A tryptophan on a helix of the target, a YheU family protein from Gammaproteobacteria, sits at the center of the site this nanobody covers. Hydrophobic side chains surround it, with acidic ones farther out.

Target sequence: MEVPAANLAPETLRAIIESYIVREGTDYGEADYSLDNKVDQVKRQLERGEVLLMWDEVLESCNLITKAQWQRYLAESKAE

Starting nanobody: EVQLVESGGGLVQPGGSLTLSCAASGSSISTYTVAWYRQAPGKKRELVAGISSGGHTVYMDSVKGRFTISRDNAKNSVYLQMNSLRAEDTAVYYCAAIKNIFRRRWDYWGQGTLVTVSS

Here is the predicted structure of the unmutated complex.
């Protein structure tokens, strides 16, 4: 289930984004690229639909996935 | 509990158009991801297009620019507009709904509608 970011408390959204940044290991540049800048970049990606915020009801958690990952999950999902 | 029923399939000439409908009953699908799959004889079922609960869409490469997926939550329905149809688009088309994409298992499937593209 896709979750609108506006439905989350700001602290909760930030924690999810920080976990995503750590998980992806993305390098946004070497010098002076702060965690705040990385978080802002992910927020803009969310606004543009390049990253989706998805609820996992089994784990009771929100996860960020890229649109490419989302398409792969749909293509790989079992019919039965 | 949700039931999905596809309609709109039929026989059409190459270059023609069809609109498939996926009508849901029982419960709302507004929070579900819905996708269209197709299966040609002797082939594996393949993803055609998908639409998230937030309206984000994806398409397989061979249908981009020809097919459009949309949803109308007020009618509890999802549509696939198919334009510039080709013989290779001939298949049984299925809609499916999934609430938790991370389980990678569709919660509901329709029974399918046949699309035949032939001269």
């Amino acid at each position: 289930m896709e979750v609108p970011a506006a439905n989350l408390a700001p602290e909760t959204l930030r924690a999810i984004i920080e976990s995503y940044i750590v998980r992806e290991g993305t390098d946004y540049g070497e010098a002076d690229y702060s965690l705040d800048n990385k978080v802002d970049q992910v927020k803009r990606q969310l606004e543009r639909g390049e990253v989706l915020l998805m609820w996992d009801e089994v784990l009771e958690s929100c996860n960020l996935i890229t649109k490419a990952q989302w398409q792969r999950y749909l293509a790989e999902s079992k019919a039965e | 509990e949700v039931q999905l029923v596809e309609s709109g399939g039929g026989l059409v000439q190459p270059g023609g158009s069809l609109t498939l409908s996926c009508a849901a009953s029982g419960s709302s699908i507004s929070t579900y991801t819905v996708a269209w799959y197709r299966q040609a004889p002797g082939k594996k079922r393949e993803l055609v297009a998908g639409i998230s609960s937030g309206g984000h869409t994806v398409y397989m490469d061979s249908v981009k620019g020809r097919f459009t997926i949309s949803r109308d939550n007020a009618k509890n329905s999802v549509y696939l507009q198919m334009n510039s149809l080709r013989a290779e688009d001939t298949a049984v088309y299925y809609c499916a709904a999934i609430k938790n994409i991370f389980r990678r298992r569709w919660d509901y499937w329709g029974q399918g509608t046949l699309v035949t593209v032939s001269s």

Numbering is sequential along each chain and follows no antibody scheme. Initially, CDR2 meets target E2 and the helix bearing that tryptophan, W70, while CDR3 reaches target M54, D56 and Y73. All structures and effects here come from computation, with nothing measured experimentally. Each mutant is made from, and compared with, the best design so far.

Problem 1. What do T33I in CDR1 and R104H in CDR3 do to the starting design?

Solution. Predicted binding is unchanged, so neither is kept. I33 adds target M54 to its packing against W70 and L74, while H104 stays on target Y73 but loses a backbone hydrogen bond to K78. Gains and losses may cancel.

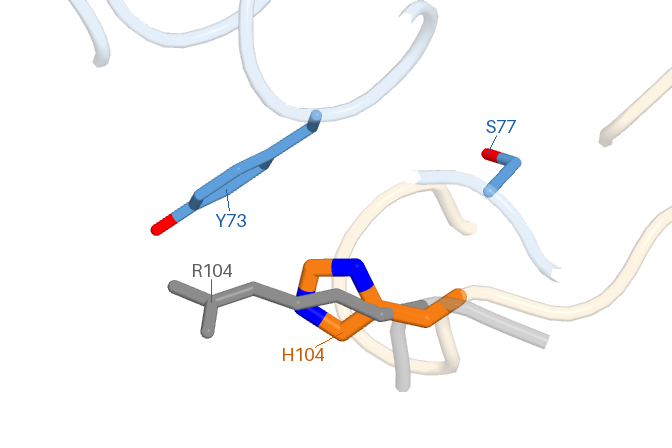
R104H near target Y73 and S77, with the old side chain gray, the new one orange and target residues blue. Only one of the repeated predictions is pictured each time, with dashes for its possible hydrogen bonds; some don't hold up in repeat predictions, and the text doesn't count them.

Problem 2. How do S52R and Y59W fare in CDR2?

Solution. They are predicted to be severely damaging. S52 originally hydrogen-bonds to target E2 and rests against W70, and the backbone of Y59 bonds to target Q71. The mutant cannot be placed reliably, so crowding by arginine is only a guess.

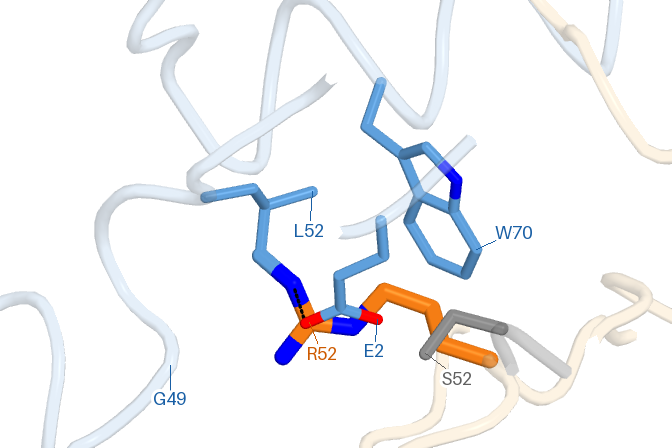
S52R with target E2, G49, L52 and W70.

Problem 3. What happens when R104G removes a CDR3 side chain?

Solution. The mutation is predicted to be tolerated, though it is not kept. Packing against target Y73 disappears but the backbone hydrogen bond to K78 survives, suggesting that the side chain contributes little.

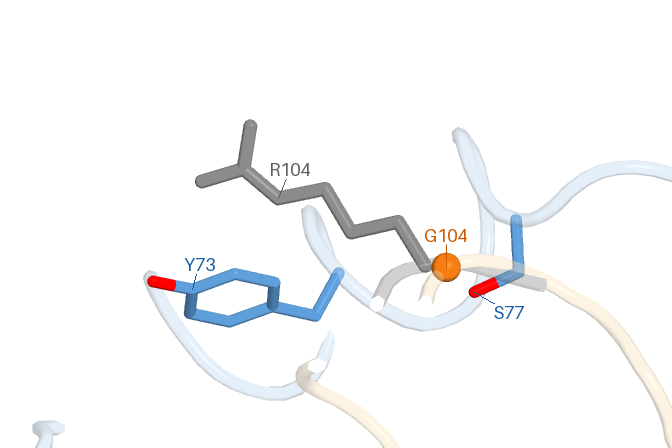
R104G beside target Y73 and S77.

Problem 4. What follows from N100D and F102W in CDR3?

Solution. Predicted binding is improved, and this becomes the best design so far. The larger W102 retains target M54, D56 and I65, exchanges Y73 for N63, and hydrogen-bonds to the backbone of W55, which a phenylalanine ring cannot do. Position 100 loses its hydrogen bond to target D56, which now forms a salt bridge with binder R103. Either mutation could be responsible.

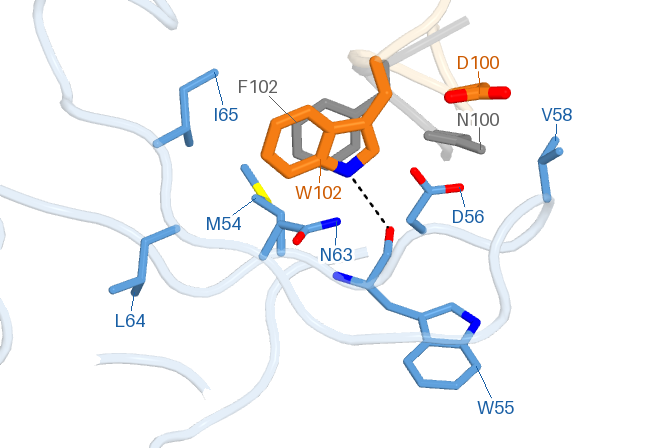
F102W and N100D among target M54, W55, D56, V58, N63 and I65.

Problem 5. Does G54N in CDR2 make a difference?

Solution. It is predicted to be harmless, without enough gain to be kept. Glycine hydrogen-bonds to target E2 through its backbone. Asparagine bonds to and lies against that same residue, reaching nothing new.

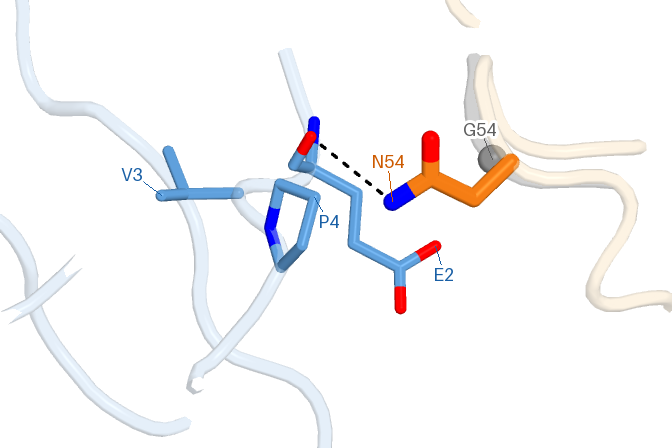
G54N beside target E2, V3 and P4.

Problem 6. What about G54L?

Solution. Leucine is predicted to be advantageous and is carried forward. It gives up the backbone hydrogen bond but lies along target E2, V3 and P4. Binder S52 and H56 also settle against target E2, as they do with asparagine, so the wider nonpolar contact probably explains the gain.

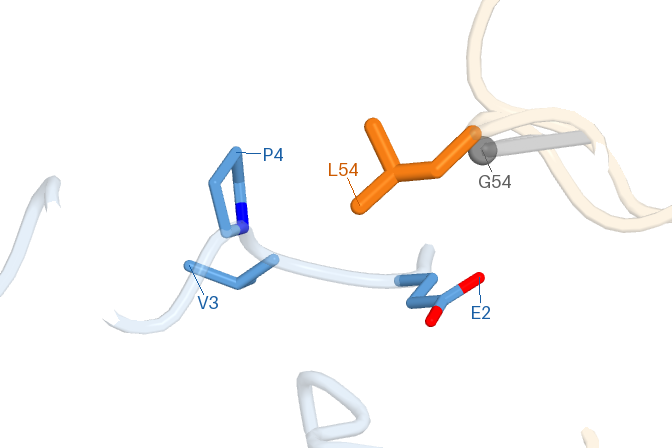
G54L beside target E2, V3 and P4.

Problem 7. How does L54Q fare together with R103G in CDR3?

Solution. The predicted effect is negative. Polar Q54 regains the backbone bond to target E2 but loses V3. G103 forfeits the salt bridge to target D56 and the packing against target V58. Either loss could matter.

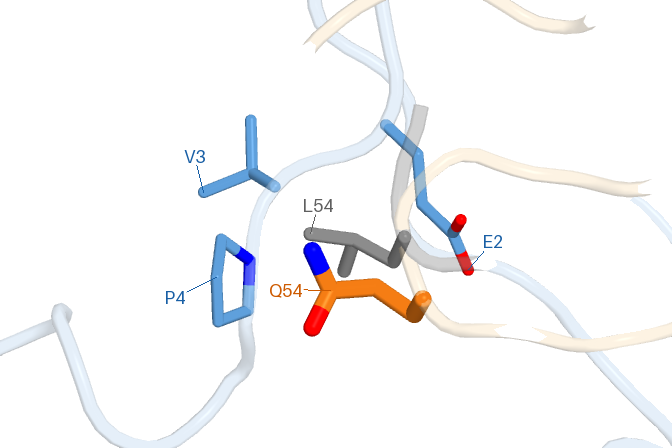
L54Q with target E2, V3 and P4.

Problem 8. What if H56N in CDR2 accompanies the reversion W102F?

Solution. Predicted binding is about the same, and neither is adopted. N56 preserves the hydrogen bond to target E2. F102 loses its predecessor's hydrogen bond but packs against target W55 and Y73, which may compensate.

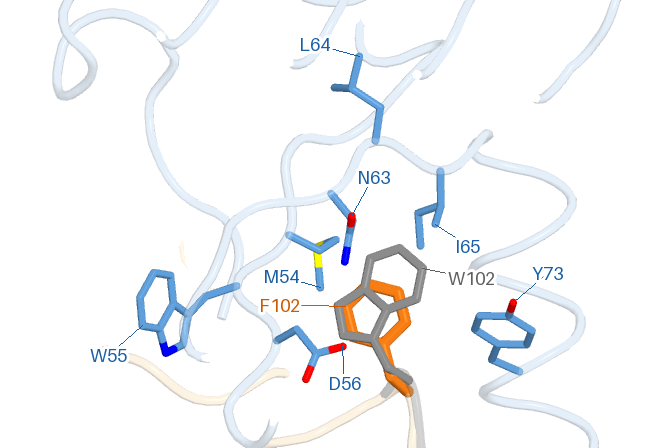
W102F among target M54, W55, D56, N63, I65 and Y73.

Problem 9. And if H56N is paired with I98M in CDR3?

Solution. This mutant is computed to be favorable and becomes the best design so far. Flexible M98 packs against target L74, which isoleucine only grazes. N56 sheds histidine's packing but still bonds to target E2, and binder D100 gains a hydrogen bond to the backbone of target E57. Methionine is a plausible cause, although it is not tested alone.

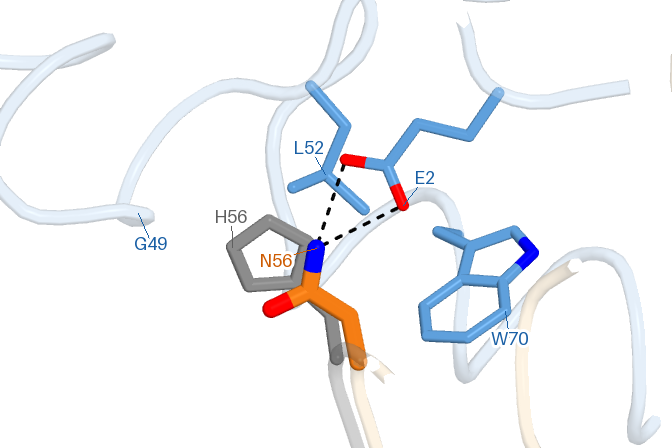
H56N near target E2, G49, L52 and W70.

Problem 10. What comes of placing two acids in CDR2, S52D and S53E?

Solution. Predicted binding is sharply reduced. D52 replaces a hydrogen bond to target E2 with a neighboring negative charge. E53 still bonds to that residue's backbone and touches target M1, but adds further negative charge. Repulsion is the likely explanation.

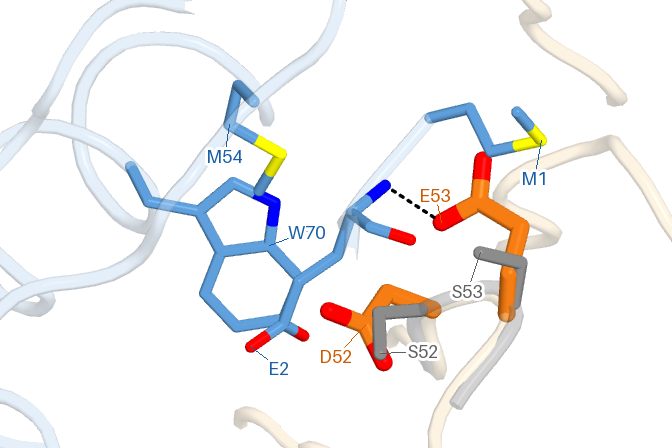
S52D and S53E with target M1, E2, M54 and W70.

Problem 11. How does CDR3 respond to M98G and D100W?

Solution. The pair is predicted to be very harmful. G98 has no side chain to reach target L74. W100 removes a like charge near target D56 but loses the hydrogen bond to the backbone of E57. Lost packing and a disturbed loop may both contribute.

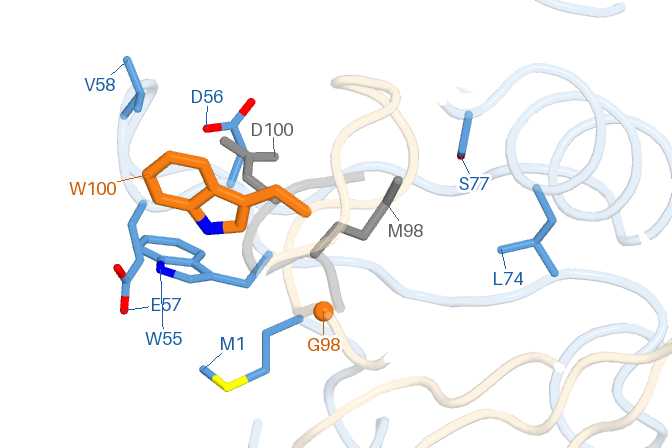
D100W and M98G near target D56, E57, V58 and L74.

Problem 12. What is the effect of T31I in CDR1?

Solution. The predicted effect is neutral, so threonine stays. Both side chains rest against target M1, and the threonine hydroxyl appears dispensable.

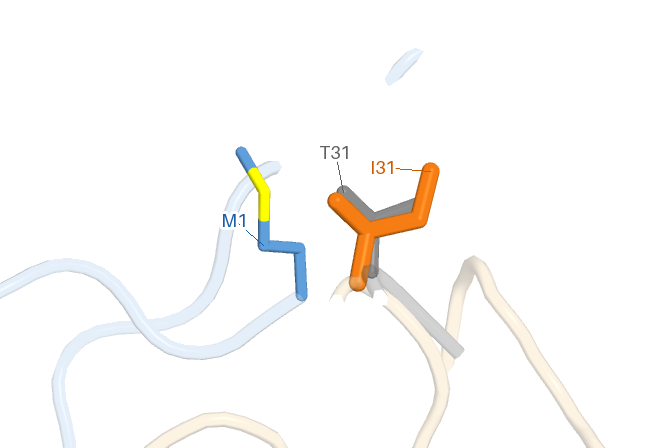
T31I beside target M1.

Problem 13. What do G50L in CDR2 and R103K in CDR3 do together?

Solution. They are computed to be highly unfavorable. L50 presses against target W70, Q71 and L74, on a helix that glycine scarcely contacts. Binder T33 and L47 lose target L74, and binder Y59 loses its bond to target Q71, as if the added bulk wedges the helix away. K103 also lacks arginine's salt bridge to target D56, so the cause is uncertain.

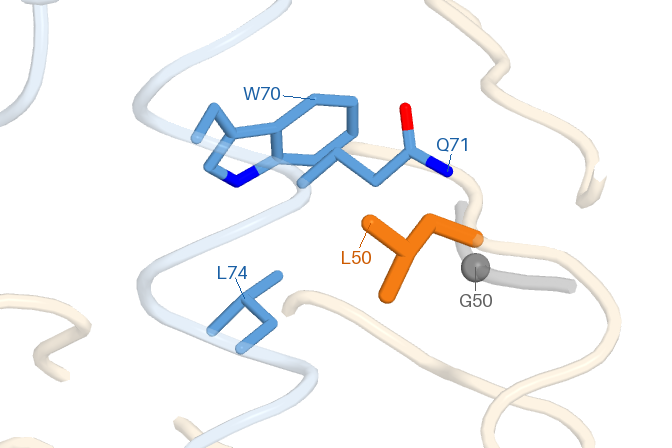
G50L facing target W70, Q71 and L74.

Problem 14. How does a proline, Y59P, fare in CDR2?

Solution. It is predicted to be tolerated but is not retained. Having no amide hydrogen, proline loses the backbone bond to target Q71. Binder M60 now touches that glutamine, perhaps making up the difference.

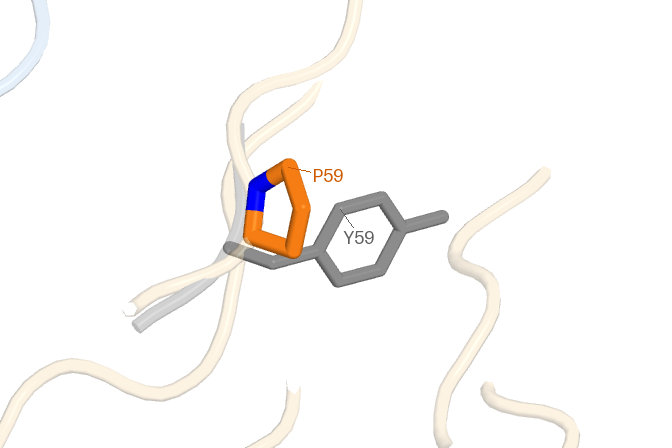
Y59P, with no target residue close enough to be drawn.

Problem 15. What results from L54W with R105Q in CDR3?

Solution. Predicted binding is reduced. W54 keeps target E2 and P4 but misses V3, whereas Q105 preserves arginine's contacts with target K78 and E80. A poorer fit at position 54 seems plausible, though losing positive charge near an acid could also count.

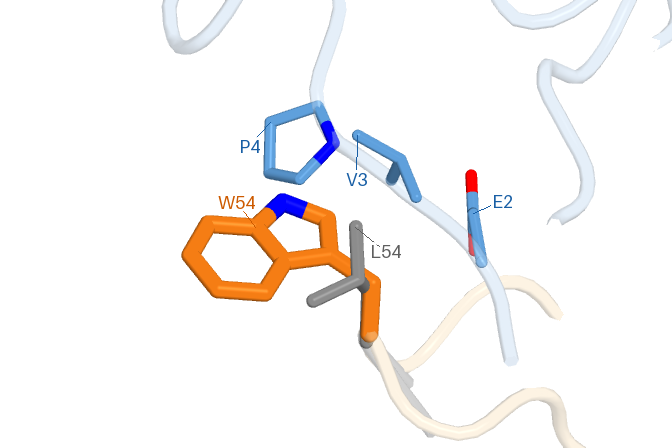
L54W alongside target E2, V3 and P4.

Problem 16. What does exchanging aromatic rings through W102Y do?

Solution. The exchange is predicted to be damaging. Tyrosine gains target W55 but loses N63, I65 and the hydrogen bond that tryptophan now makes to the backbone of target M54. The salt bridge from binder R103 to target D56 also goes. Since phenylalanine reaches both lost residues in Problem 8, smaller size alone is unlikely to explain this.

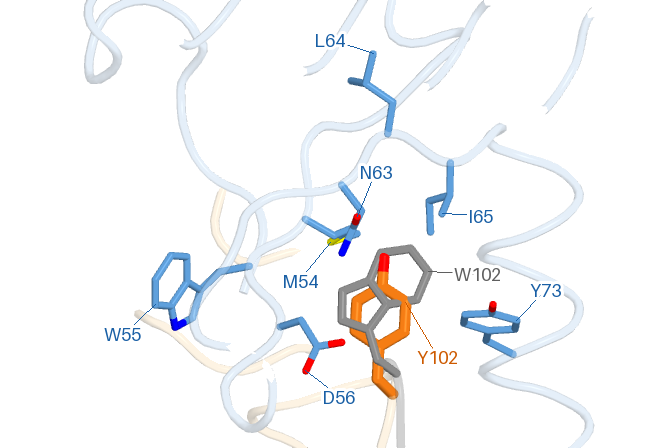
W102Y among target M54, W55, D56, N63, I65 and Y73.

Problem 17. What happens with I51Y and V58D in CDR2?

Solution. The predicted effect is strongly negative. Binder V58 normally nestles against target K67, W70 and Q71. Here the nanobody shifts, leaving D58 against target Y28 and near the like-charged E30, while position 51 remains marginal to the interface. A charge probably suits the valine's site poorly, though the bulkier Y51 may contribute.

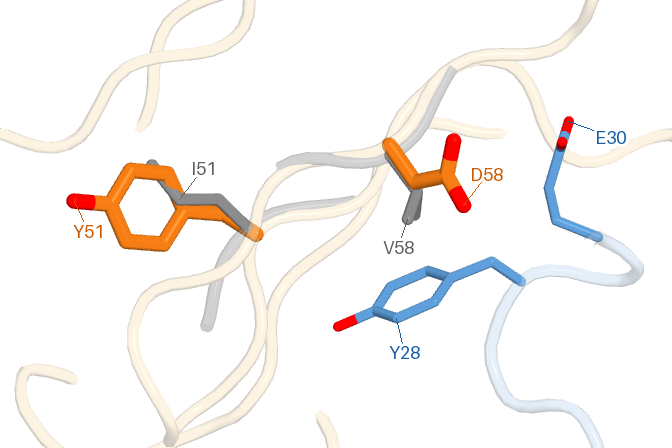
V58D and I51Y near target Y28 and E30, with the old binder laid onto the new pose.

Problem 18. How does V58W fare on its own?

Solution. It is computed to be unfavorable. W58 hydrogen-bonds to target Q71 and still touches W70, but loses K67, and binder Y59 loses its backbone bond to target Q71. The ring may be too large for this spot.

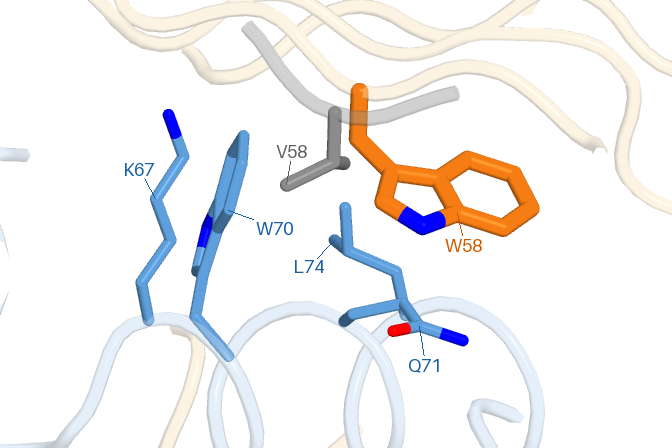
V58W against target K67, W70, Q71 and L74.

Problem 19. What about V58L combined with S53V?

Solution. Predicted binding is greatly reduced. As with tryptophan, L58 misses target K67 and the bond from binder Y59 disappears. V53 has no hydroxyl to offer the backbone of target E2, bonding through its own backbone instead, and binder L54 loses target V3. The two mutations' shares cannot be separated.

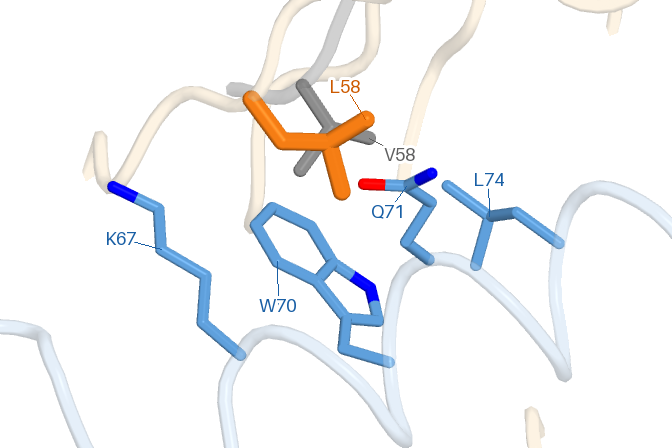
V58L against target K67, W70, Q71 and L74.

The best design overall is the mutant from Problem 9, carrying G54L, H56N, I98M, N100D and F102W. Its predicted binding is greatly improved over the start, and its interface is modelled with confidence.

Final nanobody: EVQLVESGGGLVQPGGSLTLSCAASGSSISTYTVAWYRQAPGKKRELVAGISSLGNTVYMDSVKGRFTISRDNAKNSVYLQMNSLRAEDTAVYYCAAMKDIWRRRWDYWGQGTLVTVSS

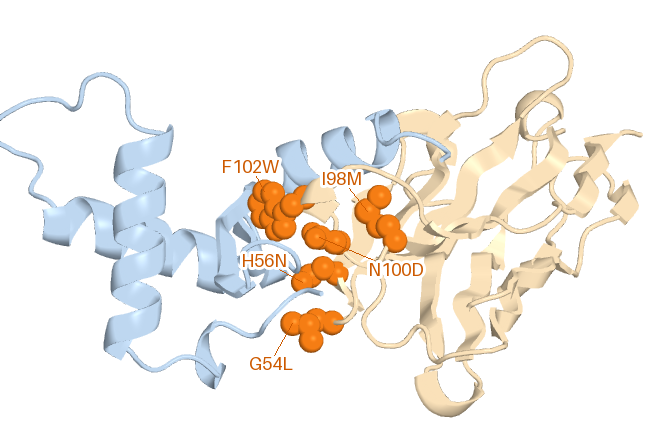
The final complex, with the target pale blue, the binder pale orange and side chains that differ from the start as orange spheres.

The predictions favor a binder that covers the helix around target W70 and L74 without crowding it, using compact valine at 58, methionine at 98 and probably glycine at 50. Beside target E2 they favor small, uncharged hydrogen-bond donors, with serines at 52 and 53 and asparagine at 56. Leucine at 54 extends the contact over target V3 and P4, and is the only mutation predicted to help in isolation.

In CDR3, the modelled interface rests on I101 and an aromatic residue at 102 covering target M54 and I65. Tryptophan is preferred to tyrosine there, and phenylalanine may also serve. Arginine at 103 appears suited to target D56, while binder positions 31, 59 and 104 are more permissive. The predictions argue against enlarging position 58 and, on the less direct evidence of paired mutations, against acids at 52, 53 or 58, bulk at 50 or 52, and glycine at 98 or 103.